# Mutating a minibinder against an HxlR-family regulator

The starting design is an 84-residue helical minibinder that the model cannot place on its target with any confidence. That target is a DNA-binding transcriptional regulator of the HxlR family from Actinomycetes, possibly a single domain of it. All structures and binding effects here are computed predictions, with none measured in a laboratory.

Target sequence: MTRQALERLAAKWRVLLIYSLLAGPRRPAELRRRVPGITQKMLTETLRGMEADGLVERRVLKQAAPQHVEYELTALGLTLEEPLAAICKWASVNH

Starting design: MISEDFIGELASVFRQYASKIRNVVENGGDDMDEQIERLIREFKREIRSVLRDYNYPNPDILLDLYDDLLDMYLEVVRARRAAA

Backbone model:
Amino acid sequence: MTRQALERLAAKWRVLLIYSLLAGPRRPAELRRRVPGITQKMLTETLRGMEADGLVERRVLKQAAPQHVEYELTALGLTLEEPLAAICKWASVNH
Amino acid sequence: MISEDFIGELASVFRQYASKIRNVVENGGDDMDEQIERLIREFKREIRSVLRDYNYPNPDILLDLYDDLLDMYLEVVRARRAAA
């Protein structure tokens, strides 16, 4: 797999994760179920990159083990809501 | 500052250029690739203009996201054309 292909795949995970977070905060396990095919490693790496870029915020709801962590879109991440809805309306991935 | 007007303008630019790109792909011609390249450049310019007008502090991040969205839309439209 070329570097260019890896970069495009990483970009797809960001968009799909933003889409999954539009309804509100979600735990990593919920995000993994909503984005089929993403590995735990890719999920963790993608979420950390999105956090560093200011697209999501990580919230630790319980510090004691096991930690209770959720991710939530920032205002920046929420700007994608309407274009994602338009893509879903225009593109029928099922046909 | 993130406002409904800001979000609406970004979404409006995306919708406009998504429609233009779809029309180029569906109506195809000898210069289809050139037309698509021009539309992508115009799209980026328009998104950057909205980011400037609202003085958004990290414009490259949003520009990259909207570029990715248009690329995904283009891929979907091309796939449907090839299946036709």
């Amino acid at each position: 797999m070329t570097r260019q292909a890896l970069e495009r795949l990483a970009a797809k995970w960001r968009v799909l994760l933003i889409y999954s977070l539009l309804a509100g905060p979600r735990r990593p396990a919920e995000l993994r179920r909503r984005v089929p095919g993403i590995t735990q490693k890719m999920l963790t790496e993608t979420l950390r990159g999105m956090e560093a870029d200011g697209l999501v915020e990580r919230r630790v709801l319980k510090q004691a083990a096991p930690q209770h962590v959720e991710y939530e879109l920032t205002a920046l991440g929420l700007t994608l809501e309407e274009p994602l809805a338009a893509i879903c309306k225009w593109a029928s991935v099922n046909h | 500052m993130i406002s409904e007007d800001f979000i609406g303008e970004l979404a409006s630019v995306f919708r406009q250029y998504a429609s233009k790109i779809r029309n180029v792909v569906e109506n195809g011609g000898d210069d289809m690739d050139e037309q698509i390249e021009r539309l992508i450049r115009e799209f980026k310019r328009e998104i950057r203009s909205v980011l400037r007008d609202y003085n958004y502090p990290n414009p490259d991040i949003l520009l990259d996201l909207y570029d990715d969205l248009l690329d995904m839309y283009l891929e979907v439209v091309r796939a449907r054309r090839a299946a036709a």

Each mutant is compared with its parent, the best design up to that point.

## Ile2 to Val

Problem: What does shortening Ile2 to Val, in the binder's N-terminal loop, do?

Solution: Predicted affinity is essentially unchanged. Neither version settles into a reliable pose, so there are no contacts to compare. Ile2 stays.

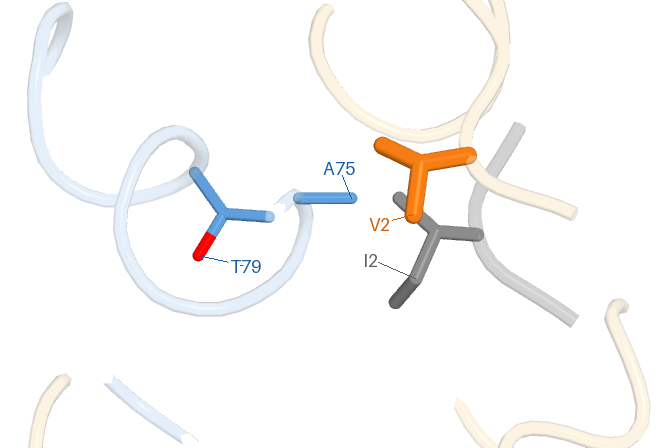
Ile2 to Val near target Ala75 and Thr79, with the old side chain gray, the new one orange and target residues blue. Dashes in these pictures mark polar contacts in a single prediction; some don't hold up in repeat predictions, and the text doesn't count them.

## Arg80 to Val

Problem: How does the binder fare when Arg80, in its third helix, becomes Val?

Solution: The prediction is about level. Trading a long, charged side chain for a small hydrophobic one leaves the placement uncertain, and the parent stands.

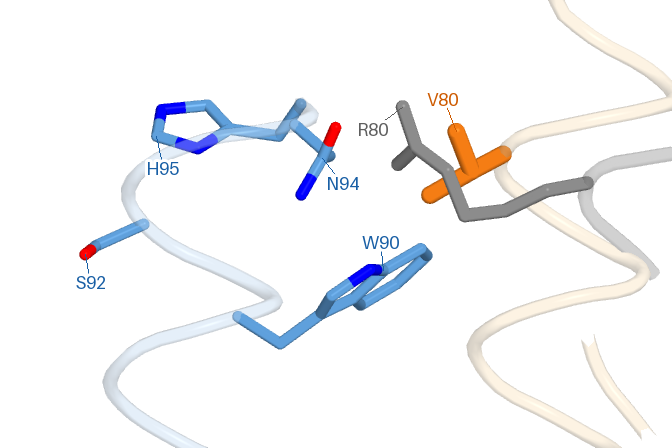
Arg80 to Val, with target Trp90, Ser92, Asn94 and His95.

## Ile7 to Arg

Problem: What follows from changing Ile7 to Arg in the binder's first helix?

Solution: Predicted affinity increases, and a credible pose appears. Arg7 forms a salt bridge with target Glu81 and a hydrogen bond to the backbone of target Leu78. Isoleucine's side chain can do neither, so these polar links probably help fix the binder in place. This mutant becomes the parent.

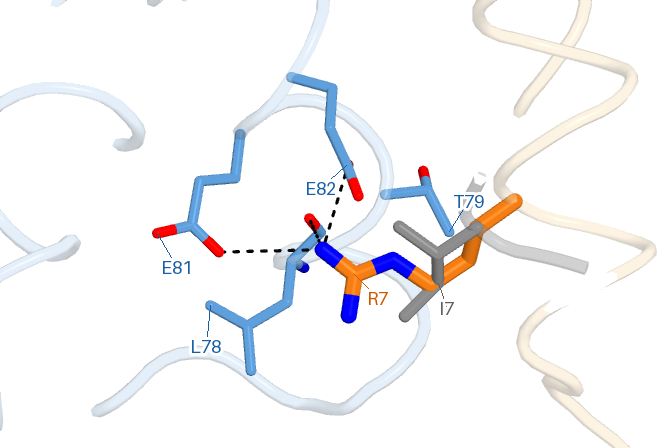
Ile7 to Arg, with target Leu78, Thr79, Glu81 and Glu82.

## Leu65 to Asp

Problem: What happens when Leu65, in the binder's third helix, becomes Asp?

Solution: The mutant is less likely to bind, by the model. Leu65 nestles against target Arg14, Ile18, Leu55 and Leu80, whereas Asp leaves no dependable pose. Despite the arginine, this patch is mostly hydrophobic, and burying a carboxylate there is probably costly. Leu65 stays.

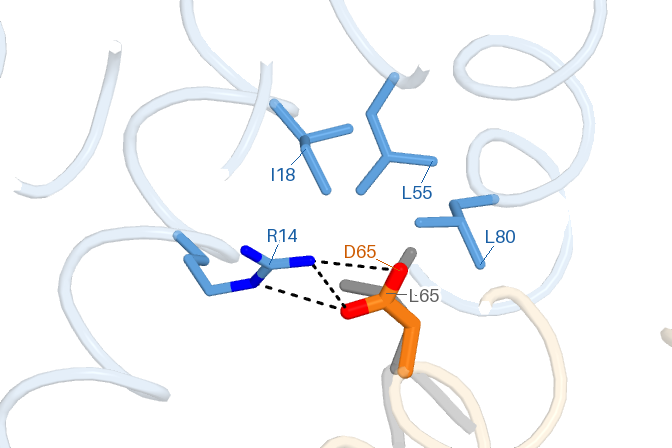
Leu65 to Asp, with target Arg14, Ile18, Leu55 and Leu80.

## Arg22 to Ile and Tyr66 to Phe

Problem: How do Arg22 to Ile in the first helix and Tyr66 to Phe in the third perform together?

Solution: The pair underperforms in silico, and the pose becomes uncertain. In the parent, Arg22 lies against target Trp90, while Tyr66 contacts target Leu80 and Pro83 and hydrogen-bonds to the backbone of Thr79. Phe lacks the hydroxyl for that bond, but either mutation could be responsible. Both are discarded.

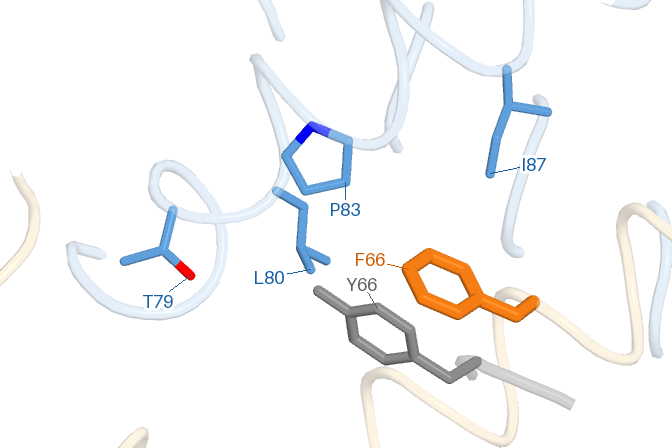
Tyr66 to Phe, with target Thr79, Leu80, Pro83 and Ile87.

## Asp68 to Glu

Problem: What does lengthening Asp68 to Glu do in the binder's third helix?

Solution: This is a predicted gain. Asp68 touches target Ala11 and pairs with target Arg14; Glu gives up that salt bridge but lies along target Ala11, Lys12 and Val15. The broader packing seems to outweigh the loss, even though binder Val77 slips off target Trp90 and binder Arg80 lets go of target Asn94 and His95. Glu68 is carried forward.

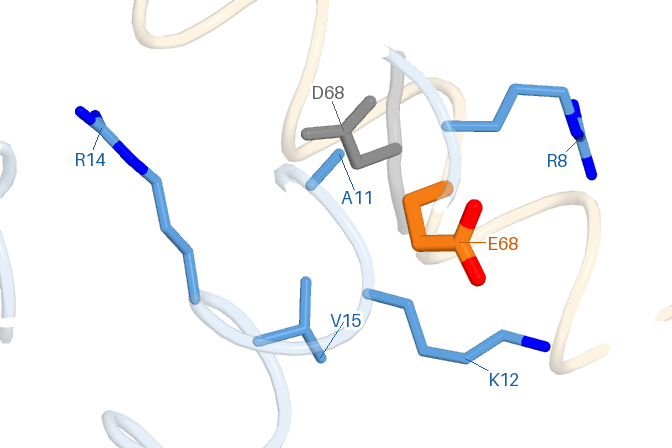
Asp68 to Glu, with target Arg8, Ala11, Lys12, Arg14 and Val15.

## Leu62 to Asn and Leu69 to Phe

Problem: What comes of combining Leu62 to Asn with Leu69 to Phe, both in the third helix?

Solution: Predicted affinity decreases sharply, and no reliable pose remains. Binder Leu62 normally covers target Leu76, and binder Leu69 meets target Leu80, Pro83, Leu84 and Ile87. A polar amide at the first site or a bulky ring at the second could disturb this hydrophobic face. Neither is kept.

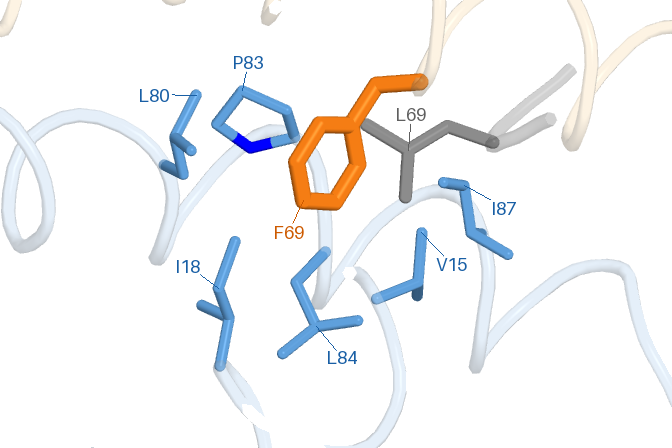
Leu69 to Phe, with target Val15, Ile18, Leu80, Pro83, Leu84 and Ile87.

## Ala11 to Gly and Leu69 to Phe

Problem: What if Leu69 to Phe is paired with Ala11 to Gly in the binder's first helix?

Solution: The mutant comes out behind in the prediction. Gly11 only grazes target Glu82, where Ala rested firmly. Phe69 keeps leucine's partners and adds target Val15 and Ile18. Nearby contacts shift: binder Glu68 and Glu75 form salt bridges with target Arg14 and Arg8, respectively, but binder Phe14 and Ile61 lose target Ile87 and Leu55. The ring may crowd the interface, or glycine may loosen its helix. The parent stands.

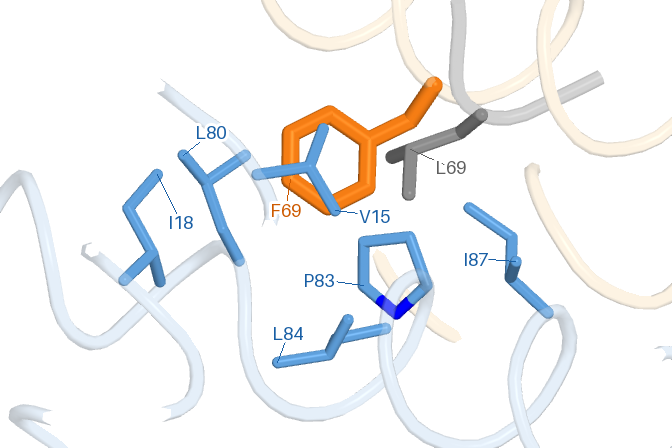
Leu69 to Phe, with target Val15, Ile18, Leu80, Pro83, Leu84 and Ile87.

## Arg22 to Gln

Problem: How does the binder respond to Arg22 to Gln in its first helix?

Solution: Predicted binding holds about steady. Gln rests on target Trp90 as Arg does, suggesting that this contact needs no positive charge. Arg22 stays.

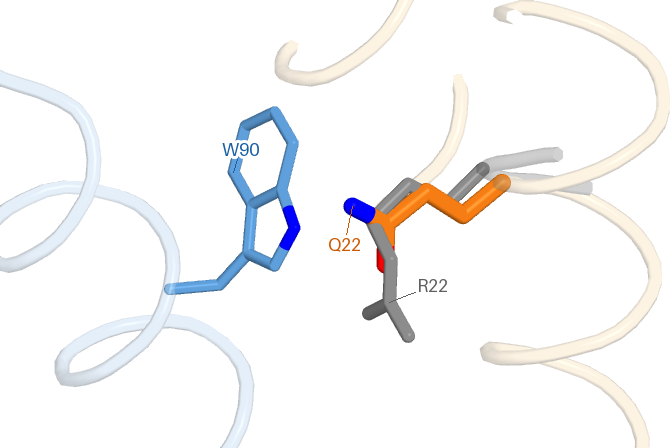
Arg22 to Gln, with target Trp90.

## Phe14 to Trp

Problem: What does enlarging Phe14 to Trp do in the binder's first helix?

Solution: The result is a predicted loss. Phe14 spans target Pro83 and Ile87, but Trp retains only Pro83, and binder Ile61 separates from target Leu55. The larger ring probably fits less well and shifts the binder. Phe14 stays.

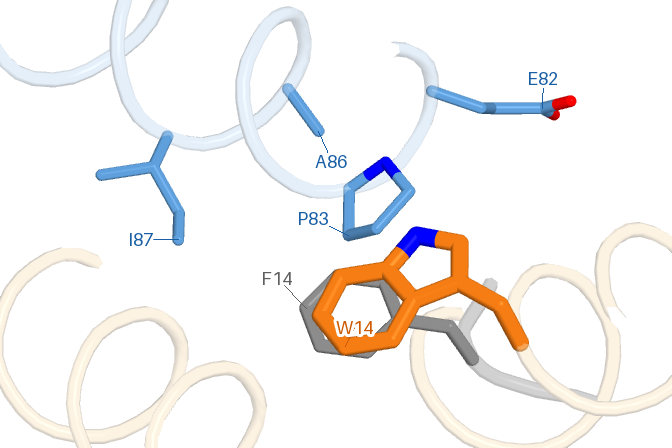
Phe14 to Trp, with target Glu82, Pro83, Ala86 and Ile87.

## Ile61 to Thr

Problem: What is the effect of Ile61 to Thr in the binder's third helix?

Solution: Predicted affinity decreases. Both residues touch target Asp53 and Leu55, so the contacts alone do not explain it. The smaller, more polar threonine may bury less hydrophobic surface. Ile61 stays.

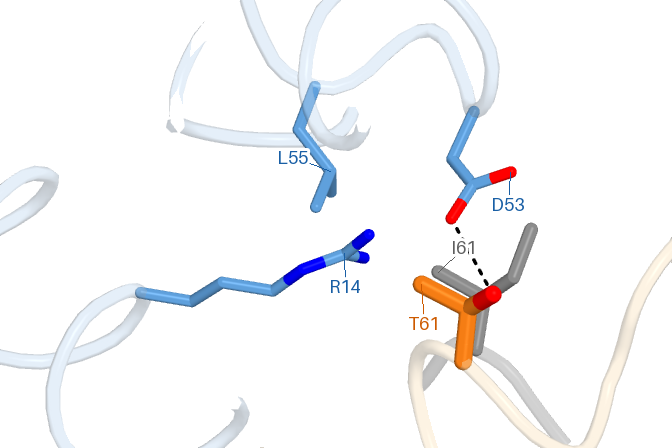
Ile61 to Thr, with target Arg14, Asp53 and Leu55.

## Tyr66 to Leu

Problem: How does the binder fare with Tyr66 to Leu in its third helix?

Solution: It falls far behind in the prediction and loses its defined pose. Leu offers neither a ring to lay against target Leu80 and Pro83 nor a hydroxyl for the backbone of target Thr79. Hydrophobicity alone appears insufficient here. Tyr66 stays.

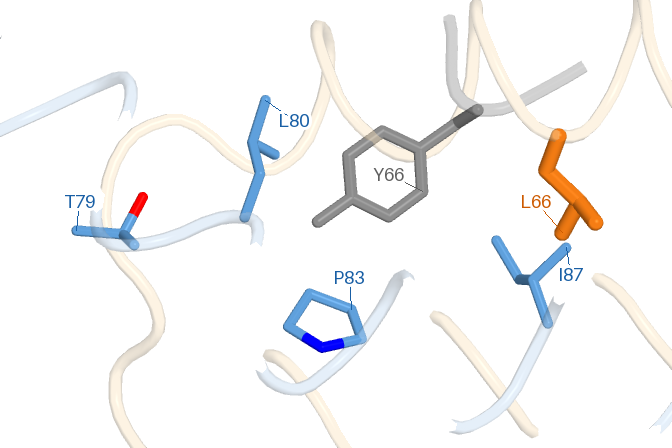
Tyr66 to Leu, with target Thr79, Leu80, Pro83 and Ile87.

## Glu26 to Phe and Arg80 to Leu

Problem: What do Glu26 to Phe in the first helix and Arg80 to Leu in the third do together?

Solution: The mutant underperforms in silico. Binder position 26 has no lasting target contact in either form, and position 80 touches target Trp90 in both. Binder Val77 regains Trp90, while binder Val76 loses target Ala91. These small shifts give no clear explanation, and both mutations are dropped.

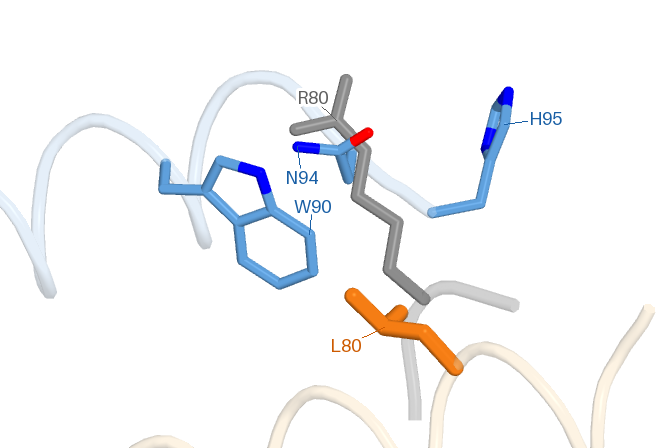
Arg80 to Leu, with target Trp90, Asn94 and His95.

## Asp71 to Gln and Tyr73 to Phe

Problem: What follows from Asp71 to Gln plus Tyr73 to Phe, both in the third helix?

Solution: The mutant is more likely to bind, by the model. Gln71 lies against target Arg8 in place of Asp's salt bridge. Phe73 keeps tyrosine's contacts with target Ile87 and Trp90, and binder Val77 returns to Trp90. Shedding a hydroxyl may suit that hydrophobic surface, though neither mutation can be credited alone. Both are carried forward.

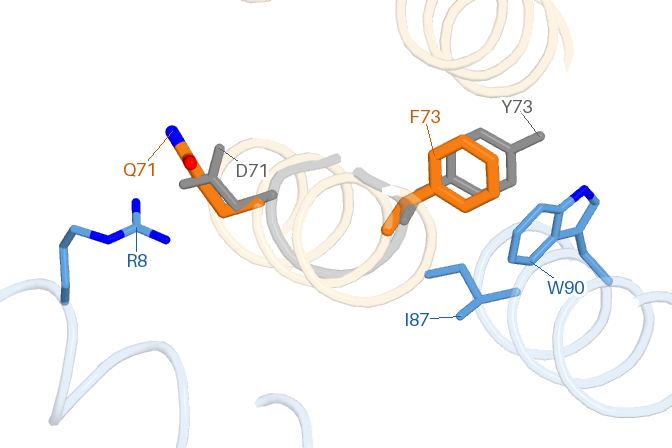
Asp71 to Gln and Tyr73 to Phe, with target Arg8, Ile87 and Trp90.

## Glu68 to Asp

Problem: In this parent, what does changing the third helix's Glu68 to Asp do?

Solution: The predicted loss is large. Glu68 now pairs with target Arg8 while lying along target Ala11, Lys12 and Val15. Asp trades all this for a salt bridge with target Arg14, and binder Gln71 also loses Arg8. Since the charge is the same, reach appears to be what matters. Glu68 stays.

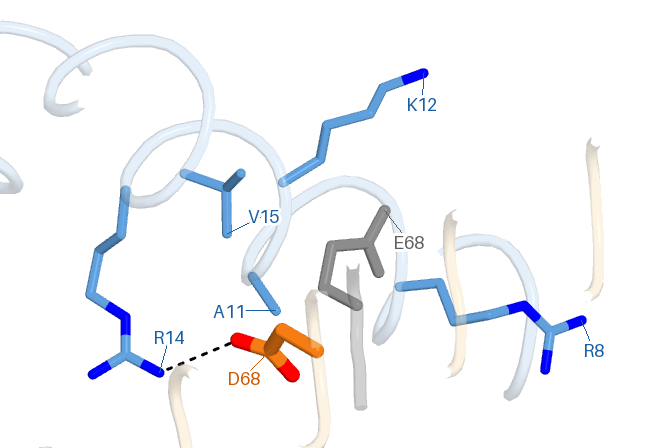
Glu68 to Asp, with target Arg8, Ala11, Lys12, Arg14 and Val15.

## Val76 to Leu

Problem: What happens when Val76, in the binder's third helix, becomes Leu?

Solution: The mutant outperforms its parent in silico. Val touches target Trp90 and Ala91, Leu only Trp90, and binder Met72 loses target Lys12, so the contacts do not account for the gain. Leucine may fit the indole better, and it generally favors helices more than valine does. The mutation is kept.

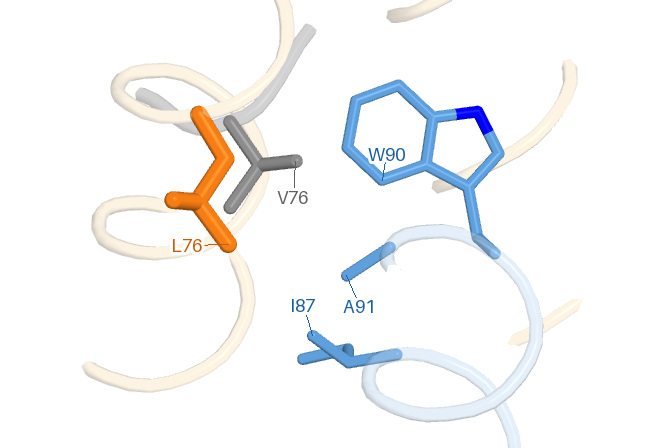
Val76 to Leu, with target Ile87, Trp90 and Ala91.

## Tyr66 to Val

Problem: How does Tyr66 to Val, in the third helix, affect the binder?

Solution: Predicted affinity decreases steeply, and the placement becomes uncertain. Short, branched Val probably cannot cover target Leu80 and Pro83, and its side chain cannot bond to the backbone of target Thr79. Phe and Leu also lack tyrosine's hydroxyl, which suggests that this bond is an anchor. Tyr66 stays.

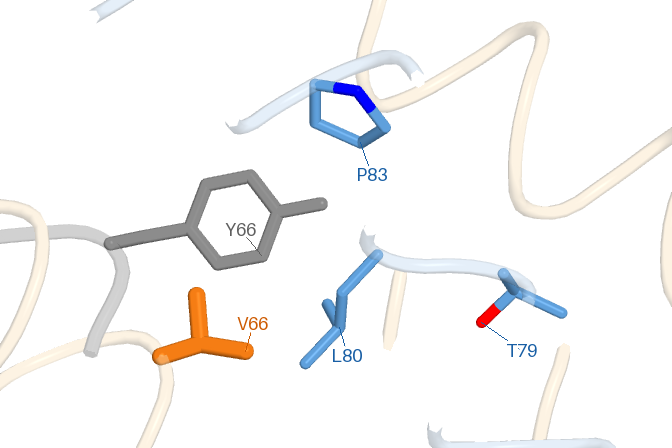
Tyr66 to Val, with target Thr79, Leu80 and Pro83.

## Leu69 to Ala

Problem: What does trimming Leu69 to Ala do in the binder's third helix?

Solution: The mutant comes out ahead in the prediction. Leu69 presses on target Val15, Pro83 and Leu84, whereas Ala only brushes target Leu80 and Ile87; meanwhile, binder Ile2 gains contact with target Thr79. Less bulk may let the surrounding residues seat better, consistent with both Phe69 mutants faring worse. Ala69 is kept.

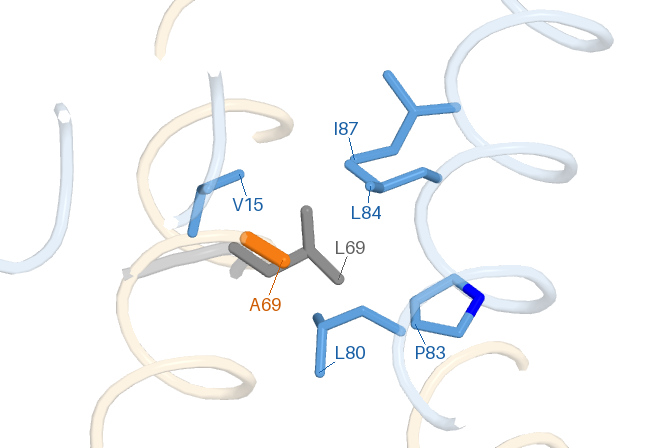
Leu69 to Ala, with target Val15, Leu80, Pro83, Leu84 and Ile87.

## The final design

The best design carries Ile7 to Arg, Asp68 to Glu, Leu69 to Ala, Asp71 to Gln, Tyr73 to Phe and Val76 to Leu. It far outperforms the start in silico, and its interface is modelled with confidence.

Final sequence: MISEDFRGELASVFRQYASKIRNVVENGGDDMDEQIERLIREFKREIRSVLRDYNYPNPDILLDLYDEALQMFLELVRARRAAA

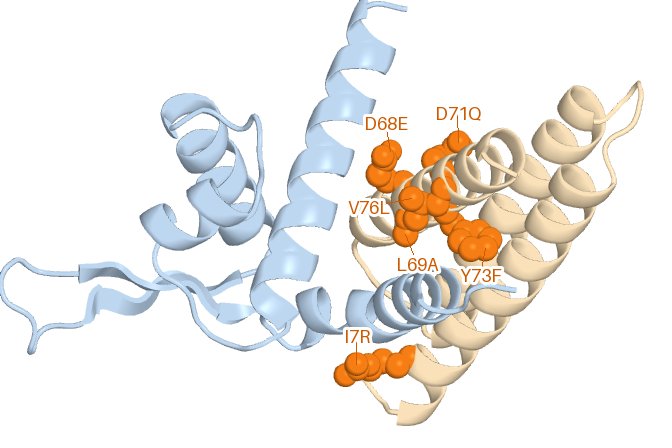
The final complex, with the target pale blue, the binder pale orange and side chains that differ from the start as orange spheres.

## What this target wants

The predictions favor a hydrophobic binding face. Binder Ile61, Leu62 and Leu65 cover target Ile18, Leu55, Leu76 and Leu80, and binder Phe14 spans target Pro83 and Ile87. Binder Phe73, Leu76 and Val77 gather around target Trp90, joined by Arg80 and position 22, where Arg and Gln serve about equally.

They also favor well-placed polar anchors: binder Arg7 for target Glu81, Glu82 and the Leu78 backbone; binder Tyr66 for the target's Thr79 backbone; and binder Glu68, long enough to reach target Arg8 and pack along Ala11, Lys12 and Val15.

On the binder, the predictions argue for keeping position 69 small and for avoiding Trp at 14, polar residues at 61 and 65, replacements for Tyr66, and Asp at 68. Fit appears to matter more than added contacts.